# Nanobody variants against a HEPN domain-containing protein

Target, a HEPN domain-containing protein from Bacillota: MSETLLDKAKQNYEVANTLFQSLANDDEAYLNYVGYHLQQAVEIAIKYELSIHAVPYQKTHDITQLIQLANQNGVDLNLPEYIDDHSEMFTLWESRTRYIINYRLEKRKIERALEEVRKMLEQFKELSHDNEHLIEM

Starting nanobody, numbered sequentially along the chain: EVQLVESGGGLVQPGRSLTLSCAASGFISNNDLMGWYRQAPGKQRELVAAIYSEETIYADSVKGRFTISRDNAKNSIYLQMNSLRPEDTALYYCARIGLQVFSGQKPVWGQGTQVTVSS

All structures and binding outcomes below were computed predictions, not measurements.

## Round 1: Gln100Pro

Gln100, in the binder's CDR3, made a backbone hydrogen bond to target Glu14. Proline was predicted to strengthen binding and was carried forward. It only grazed target Glu14 and Thr18, and binder Ala59 lost its backbone hydrogen bond to target Tyr30. The contacts did not explain the gain, though proline may have stiffened the loop in a useful shape.

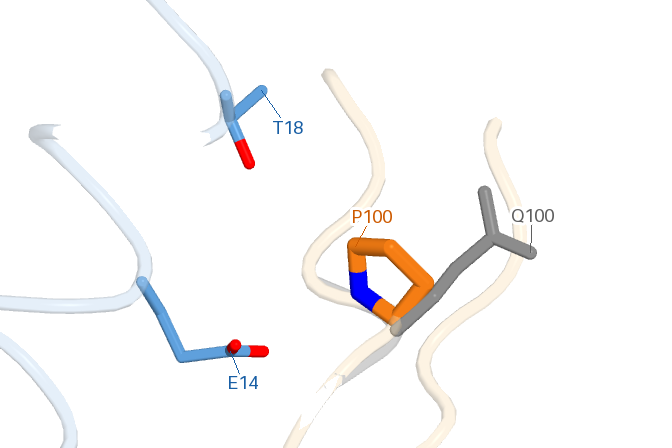
Gln100Pro beside target Glu14 and Thr18, with the old side chain gray, the new one orange and target residues blue. In every panel, a dashed line is a polar contact in that particular model; a bond that most other predictions lack is treated as absent in the text.

## Round 2: Asn31His

In CDR1, Asn31 formed a backbone hydrogen bond with target Gln11. The histidine variant was predicted to bind about as well as the best design so far and was not kept. The bond persisted, suggesting that it depended little on the side chain.

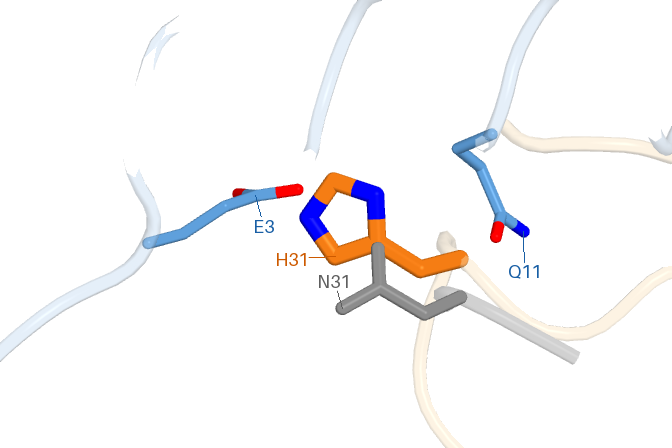
Asn31His with target Glu3 and Gln11.

## Round 3: Tyr52Ser

Tyr52 of CDR2 lay against target Gln11, Val15 and His37. With serine, the nanobody was expected to be a far weaker binder. No reliable complex emerged, perhaps because serine was too small to cover this helical surface.

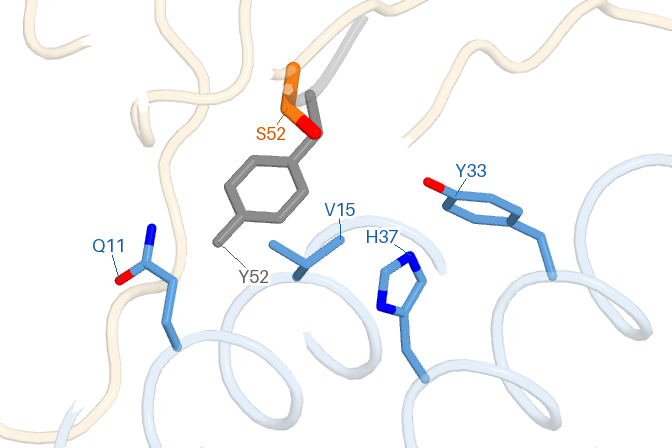
Tyr52Ser overlaid on the earlier pose, with target Gln11, Val15, Tyr33 and His37.

## Round 4: Leu33Thr

The binder's Leu33, in CDR1, rested on target Thr18 and Leu19. Threonine was predicted to weaken binding greatly. The binding mode became uncertain; a shorter, more polar side chain probably could not maintain the hydrophobic contact.

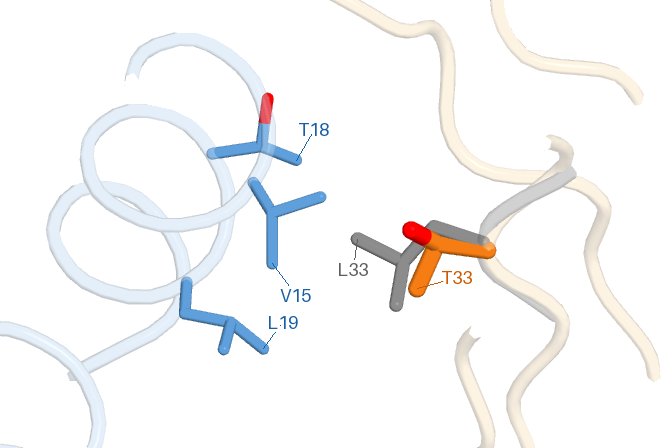
Leu33Thr overlaid on the earlier pose, with target Val15, Thr18 and Leu19.

## Round 5: Phe102Tyr

Phe102 of CDR3 nestled among target Lys10, Tyr13, Glu14, Leu121 and Glu122, with a backbone hydrogen bond to Glu14. The tyrosine variant was predicted to bind far worse and could not be placed reliably. Tyrosine adds only a hydroxyl, so the site may have lacked room or a polar partner at the ring's tip.

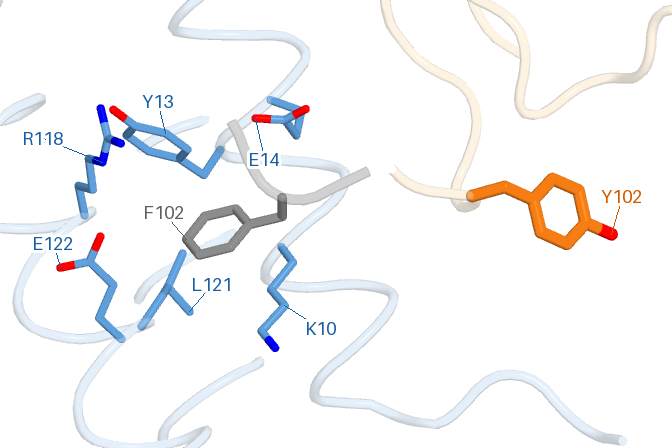
Phe102Tyr overlaid on the earlier pose, with target Lys10, Tyr13, Glu14, Arg118, Leu121 and Glu122.

## Round 6: Val101Thr

Val101 of CDR3 touched target Tyr13 and Arg118 and made a backbone hydrogen bond to target Glu14. A much weaker binder was expected with threonine, and its contacts could not be assigned. The two side chains are similar in shape, which pointed to polarity as the likely cost.

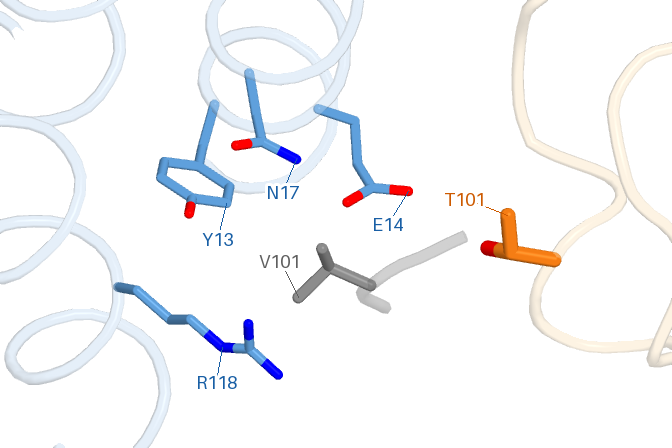
Val101Thr overlaid on the earlier pose, with target Tyr13, Glu14, Asn17 and Arg118.

## Round 7: Tyr52Phe

This mutation removed the hydroxyl from binder Tyr52, which contacted target Gln11, Val15 and His37. Predicted binding was essentially unchanged, and tyrosine stayed. Phenylalanine kept the same partners, suggesting that the ring mattered more than the hydroxyl. Binder Thr56 and Ala59 gained backbone hydrogen bonds to target Tyr33 and Tyr30, respectively, while binder Gly98 lost its bond to target Thr18.

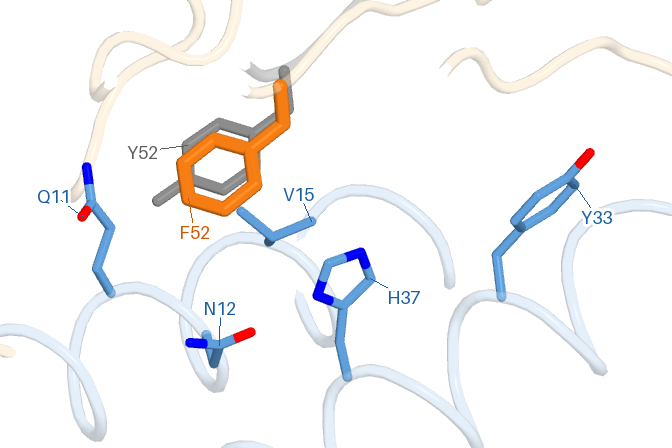
Tyr52Phe with target Gln11, Asn12, Val15, Tyr33 and His37.

## Round 8: Glu55Arg

Glu55 of CDR2 hydrogen-bonded to target Tyr33 and His37 and also leaned on that tyrosine. Arginine was predicted to weaken binding sharply, leaving no dependable complex. Longer and positively charged, it presumably could not replace glutamate as a hydrogen-bond acceptor.

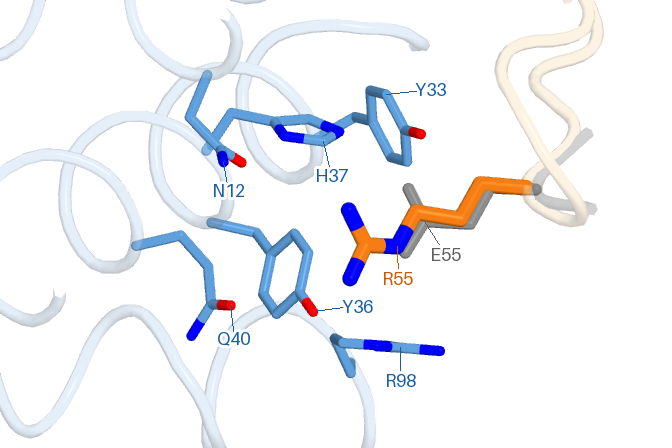
Glu55Arg overlaid on the earlier pose, with target residues including Tyr33, Tyr36, His37 and Arg98.

## Round 9: Val101Glu

Glutamate replaced binder Val101, which sat against target Tyr13 and Arg118 and shared a backbone hydrogen bond with target Glu14. The variant was predicted to bind much worse, and its position was unresolved. Despite the nearby arginine, the site appeared to prefer a nonpolar side chain, consistent with round 6.

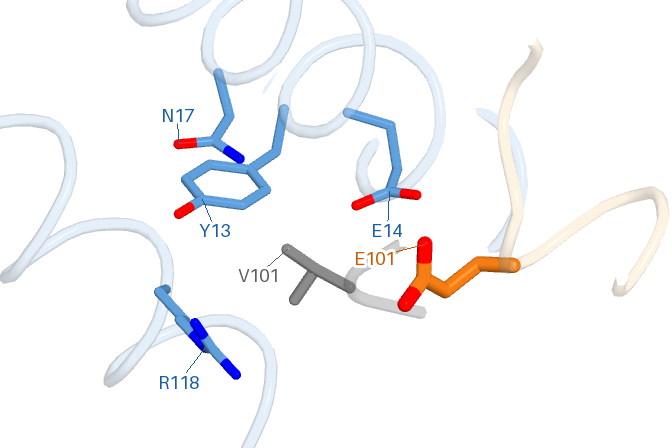
Val101Glu overlaid on the earlier pose, with target Tyr13, Glu14, Asn17 and Arg118.

## Round 10: Gly98His

Gly98 of CDR3 hydrogen-bonded through its backbone to target Thr18. Histidine was expected to give a far weaker binder. No trustworthy complex was available to explain this, but the loop may have needed backbone angles that glycine adopts most easily.

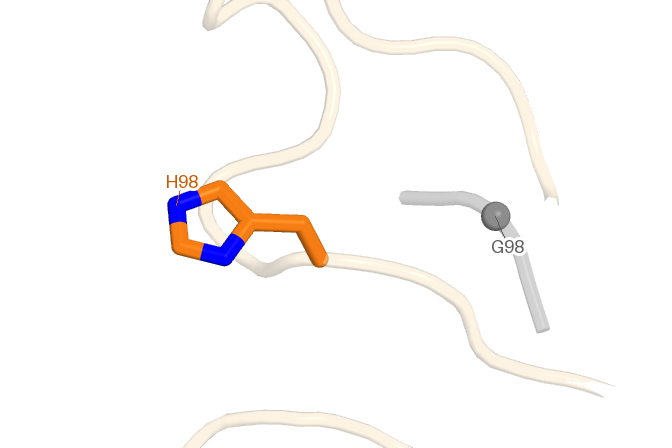
Gly98His overlaid on the earlier pose, with no target residue close enough to draw.

## Round 11: Ile97Thr

Ile97 of CDR3 pressed against target Thr18. Predicted binding was much worse with threonine, and the new contacts were uncertain. Losing nonpolar bulk probably loosened this contact or the support for the loop.

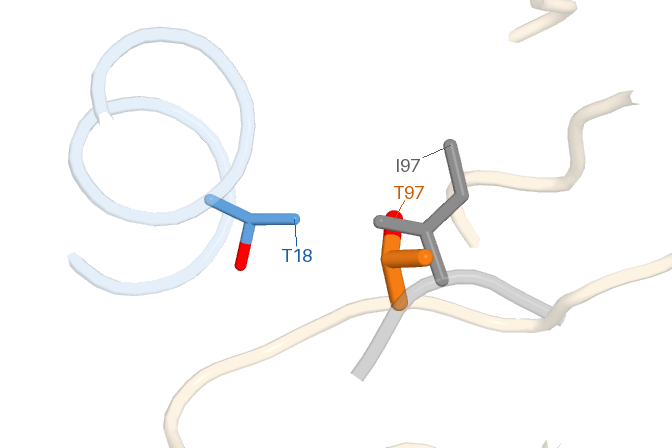
Ile97Thr with target Thr18.

## Round 12: Tyr58Phe

Tyr58 of CDR2 only brushed target Ala29 and Tyr30. Phenylalanine left predicted binding about the same and was not adopted. It lightly touched those residues and target Tyr33, while binder Leu33 and Ala59 gained contacts with target Val15 and Tyr30, respectively. The hydroxyl seemed dispensable at this peripheral position.

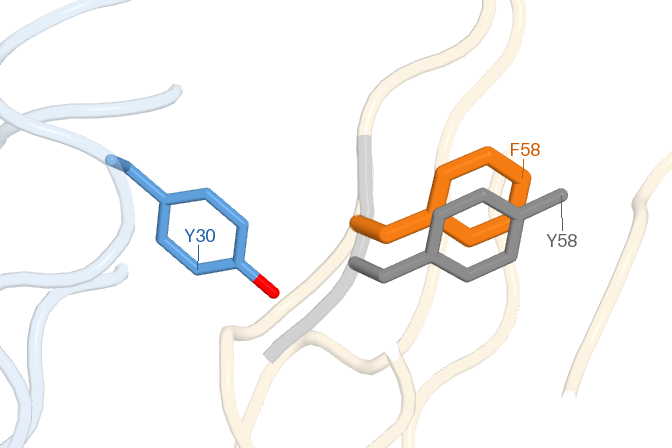
Tyr58Phe with target Tyr30.

## Round 13: Gly98Thr

Threonine put a branched side chain on binder Gly98, whose backbone bonded to target Thr18. The mutation was predicted to weaken binding severely and gave no reliable arrangement of the chains. Even a side chain smaller than histidine apparently disturbed the loop.

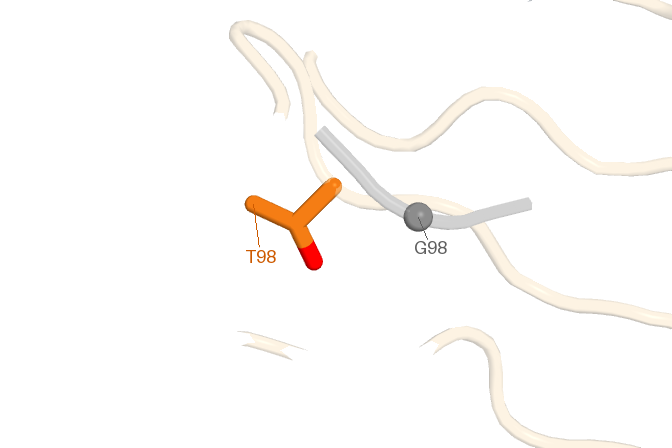
Gly98Thr overlaid on the earlier pose, with no target residue close enough to draw.

## Round 14: Gly98Gln

Binder Gly98, the backbone partner of target Thr18, became a flexible glutamine. This variant was expected to be a much weaker binder, with no well-defined placement. Three different side chains had now fared alike, suggesting a need for glycine's small size or backbone freedom.

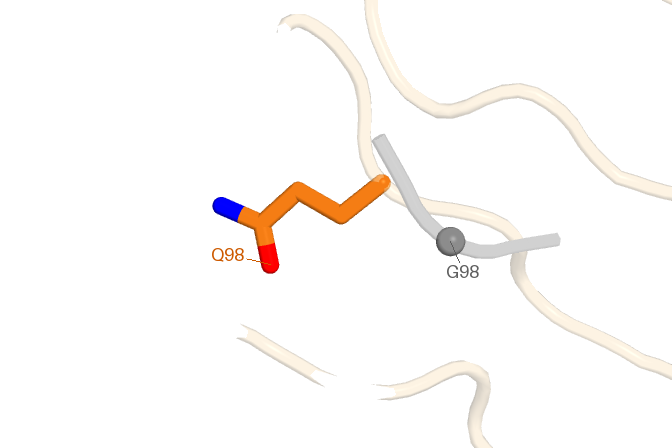
Gly98Gln overlaid on the earlier pose, with no target residue close enough to draw.

## Round 15: Ile97Leu

Binder Ile97, which contacted target Thr18, was exchanged for its isomer. The leucine variant was predicted to bind better and became the best design so far, Ile97Leu+Gln100Pro. Leucine still met Thr18, and binder Ala59 regained its backbone hydrogen bond to target Tyr30. Unlike threonine, leucine preserved the hydrophobic bulk, and its different branching may have fitted more comfortably.

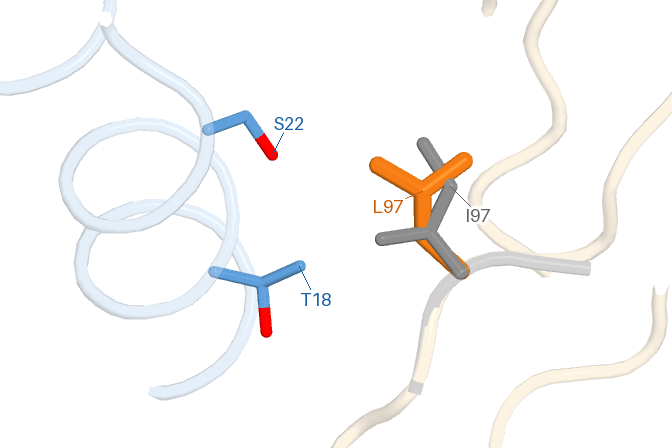
Ile97Leu with target Thr18 and Ser22.

## Round 16: Tyr52Lys

Lysine replaced binder Tyr52, which covered target Gln11, Val15 and His37. The variant was predicted to bind worse than the best design so far. Lysine retained only the Val15 contact, and binder Asn31 and Ala59 lost their backbone hydrogen bonds to target Gln11 and Tyr30. Its long aliphatic stem probably substituted for part of the ring, as serine could not.

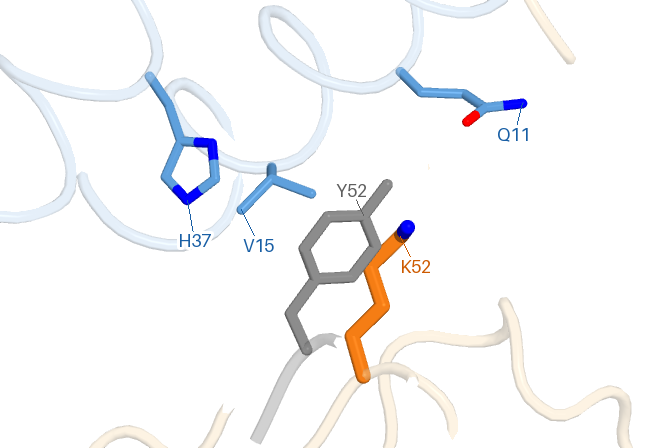
Tyr52Lys with target Gln11, Val15 and His37.

## Round 17: Thr56Ser

Thr56 of CDR2 made only glancing contact with target Tyr33. Serine was expected to give a stronger binder and was carried forward. It had no consistent target contact, and binder Leu47 and Ala59 both lost backbone hydrogen bonds to target Tyr30. These changes did not account for the improvement.

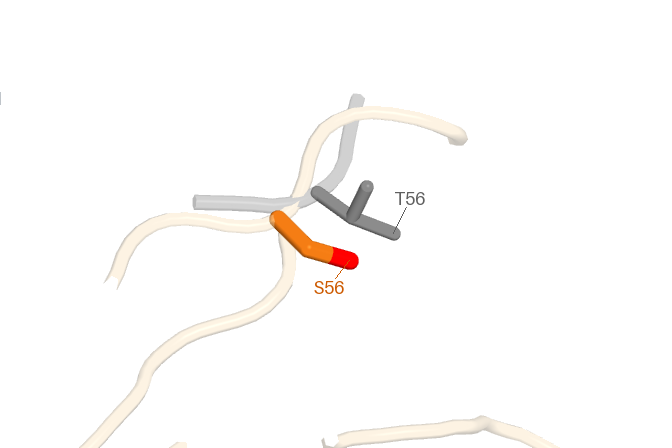
Thr56Ser, with no target residue close enough to draw.

## Round 18: Phe102Arg

Binder Phe102 lay among target Lys10, Tyr13, Glu14, Leu121 and Glu122, with its backbone hydrogen bond to Glu14. Arginine was predicted to weaken binding greatly and rested on target Gln11 instead. Binder Val101 traded target Tyr13 and Arg118 for Lys10, and binder Ser103 lost its backbone bond to target Glu14. Binder Leu99 and Pro100 picked up target Val15 and Glu14, respectively. This rearrangement suggested that the phenyl ring had anchored CDR3.

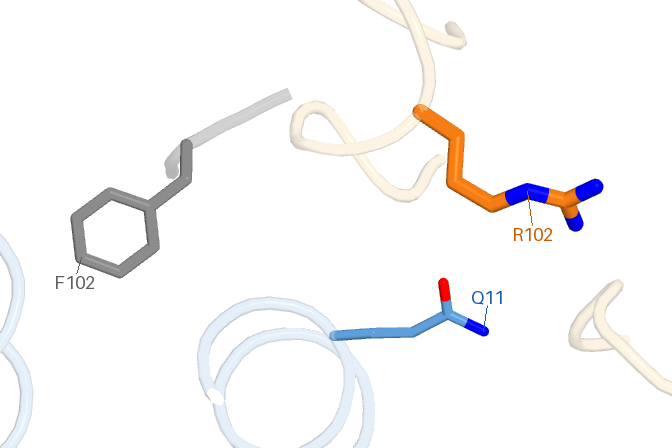
Phe102Arg with target Gln11, the earlier binder overlaid on the new pose.

## The best design

The best variant overall was Thr56Ser+Ile97Leu+Gln100Pro, which was predicted to bind far better than the starting nanobody.

Its sequence: EVQLVESGGGLVQPGRSLTLSCAASGFISNNDLMGWYRQAPGKQRELVAAIYSEESIYADSVKGRFTISRDNAKNSIYLQMNSLRPEDTALYYCARLGLPVFSGQKPVWGQGTQVTVSS

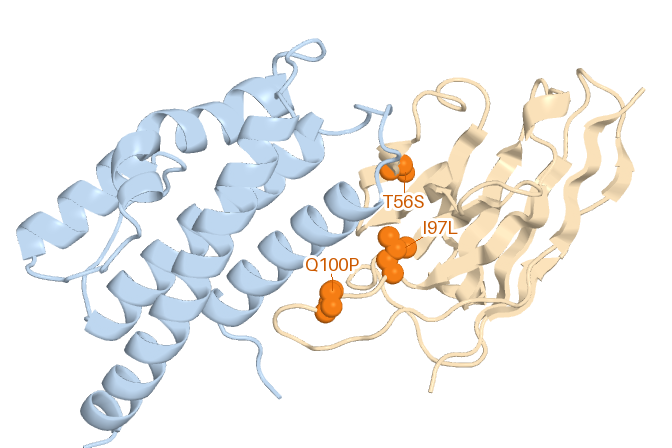
The final complex, with the target pale blue, the binder pale orange and the Thr56Ser+Ile97Leu+Gln100Pro side chains as orange spheres.

## What this target wants from a binder

The predictions favored a largely nonpolar CDR3 with backbone hydrogen bonds to target Glu14 and Thr18. Binder Phe102 supplied a plain aromatic ring among target Lys10, Tyr13, Glu14, Leu121 and Glu122, while binder Val101 set a small hydrophobic group against target Tyr13 and Arg118. Elsewhere in that loop, the preferred residues were leucine at 97, glycine at 98 and proline at 100.

Outside CDR3, the models favored binder Leu33 against target Val15, Thr18 and Leu19, and either tyrosine or phenylalanine at binder position 52 against target Gln11, Val15 and His37. Glutamate suited binder position 55, beside target Tyr33, much better than arginine did. Serine was preferred to threonine at binder position 56, for no evident reason.

The changes to avoid in the binder, according to these predictions, were polar or charged replacements at 33, 97, 101 and 102, even a single added hydroxyl, along with a side chain at 98, loss of the ring at 52 and charge reversal at 55.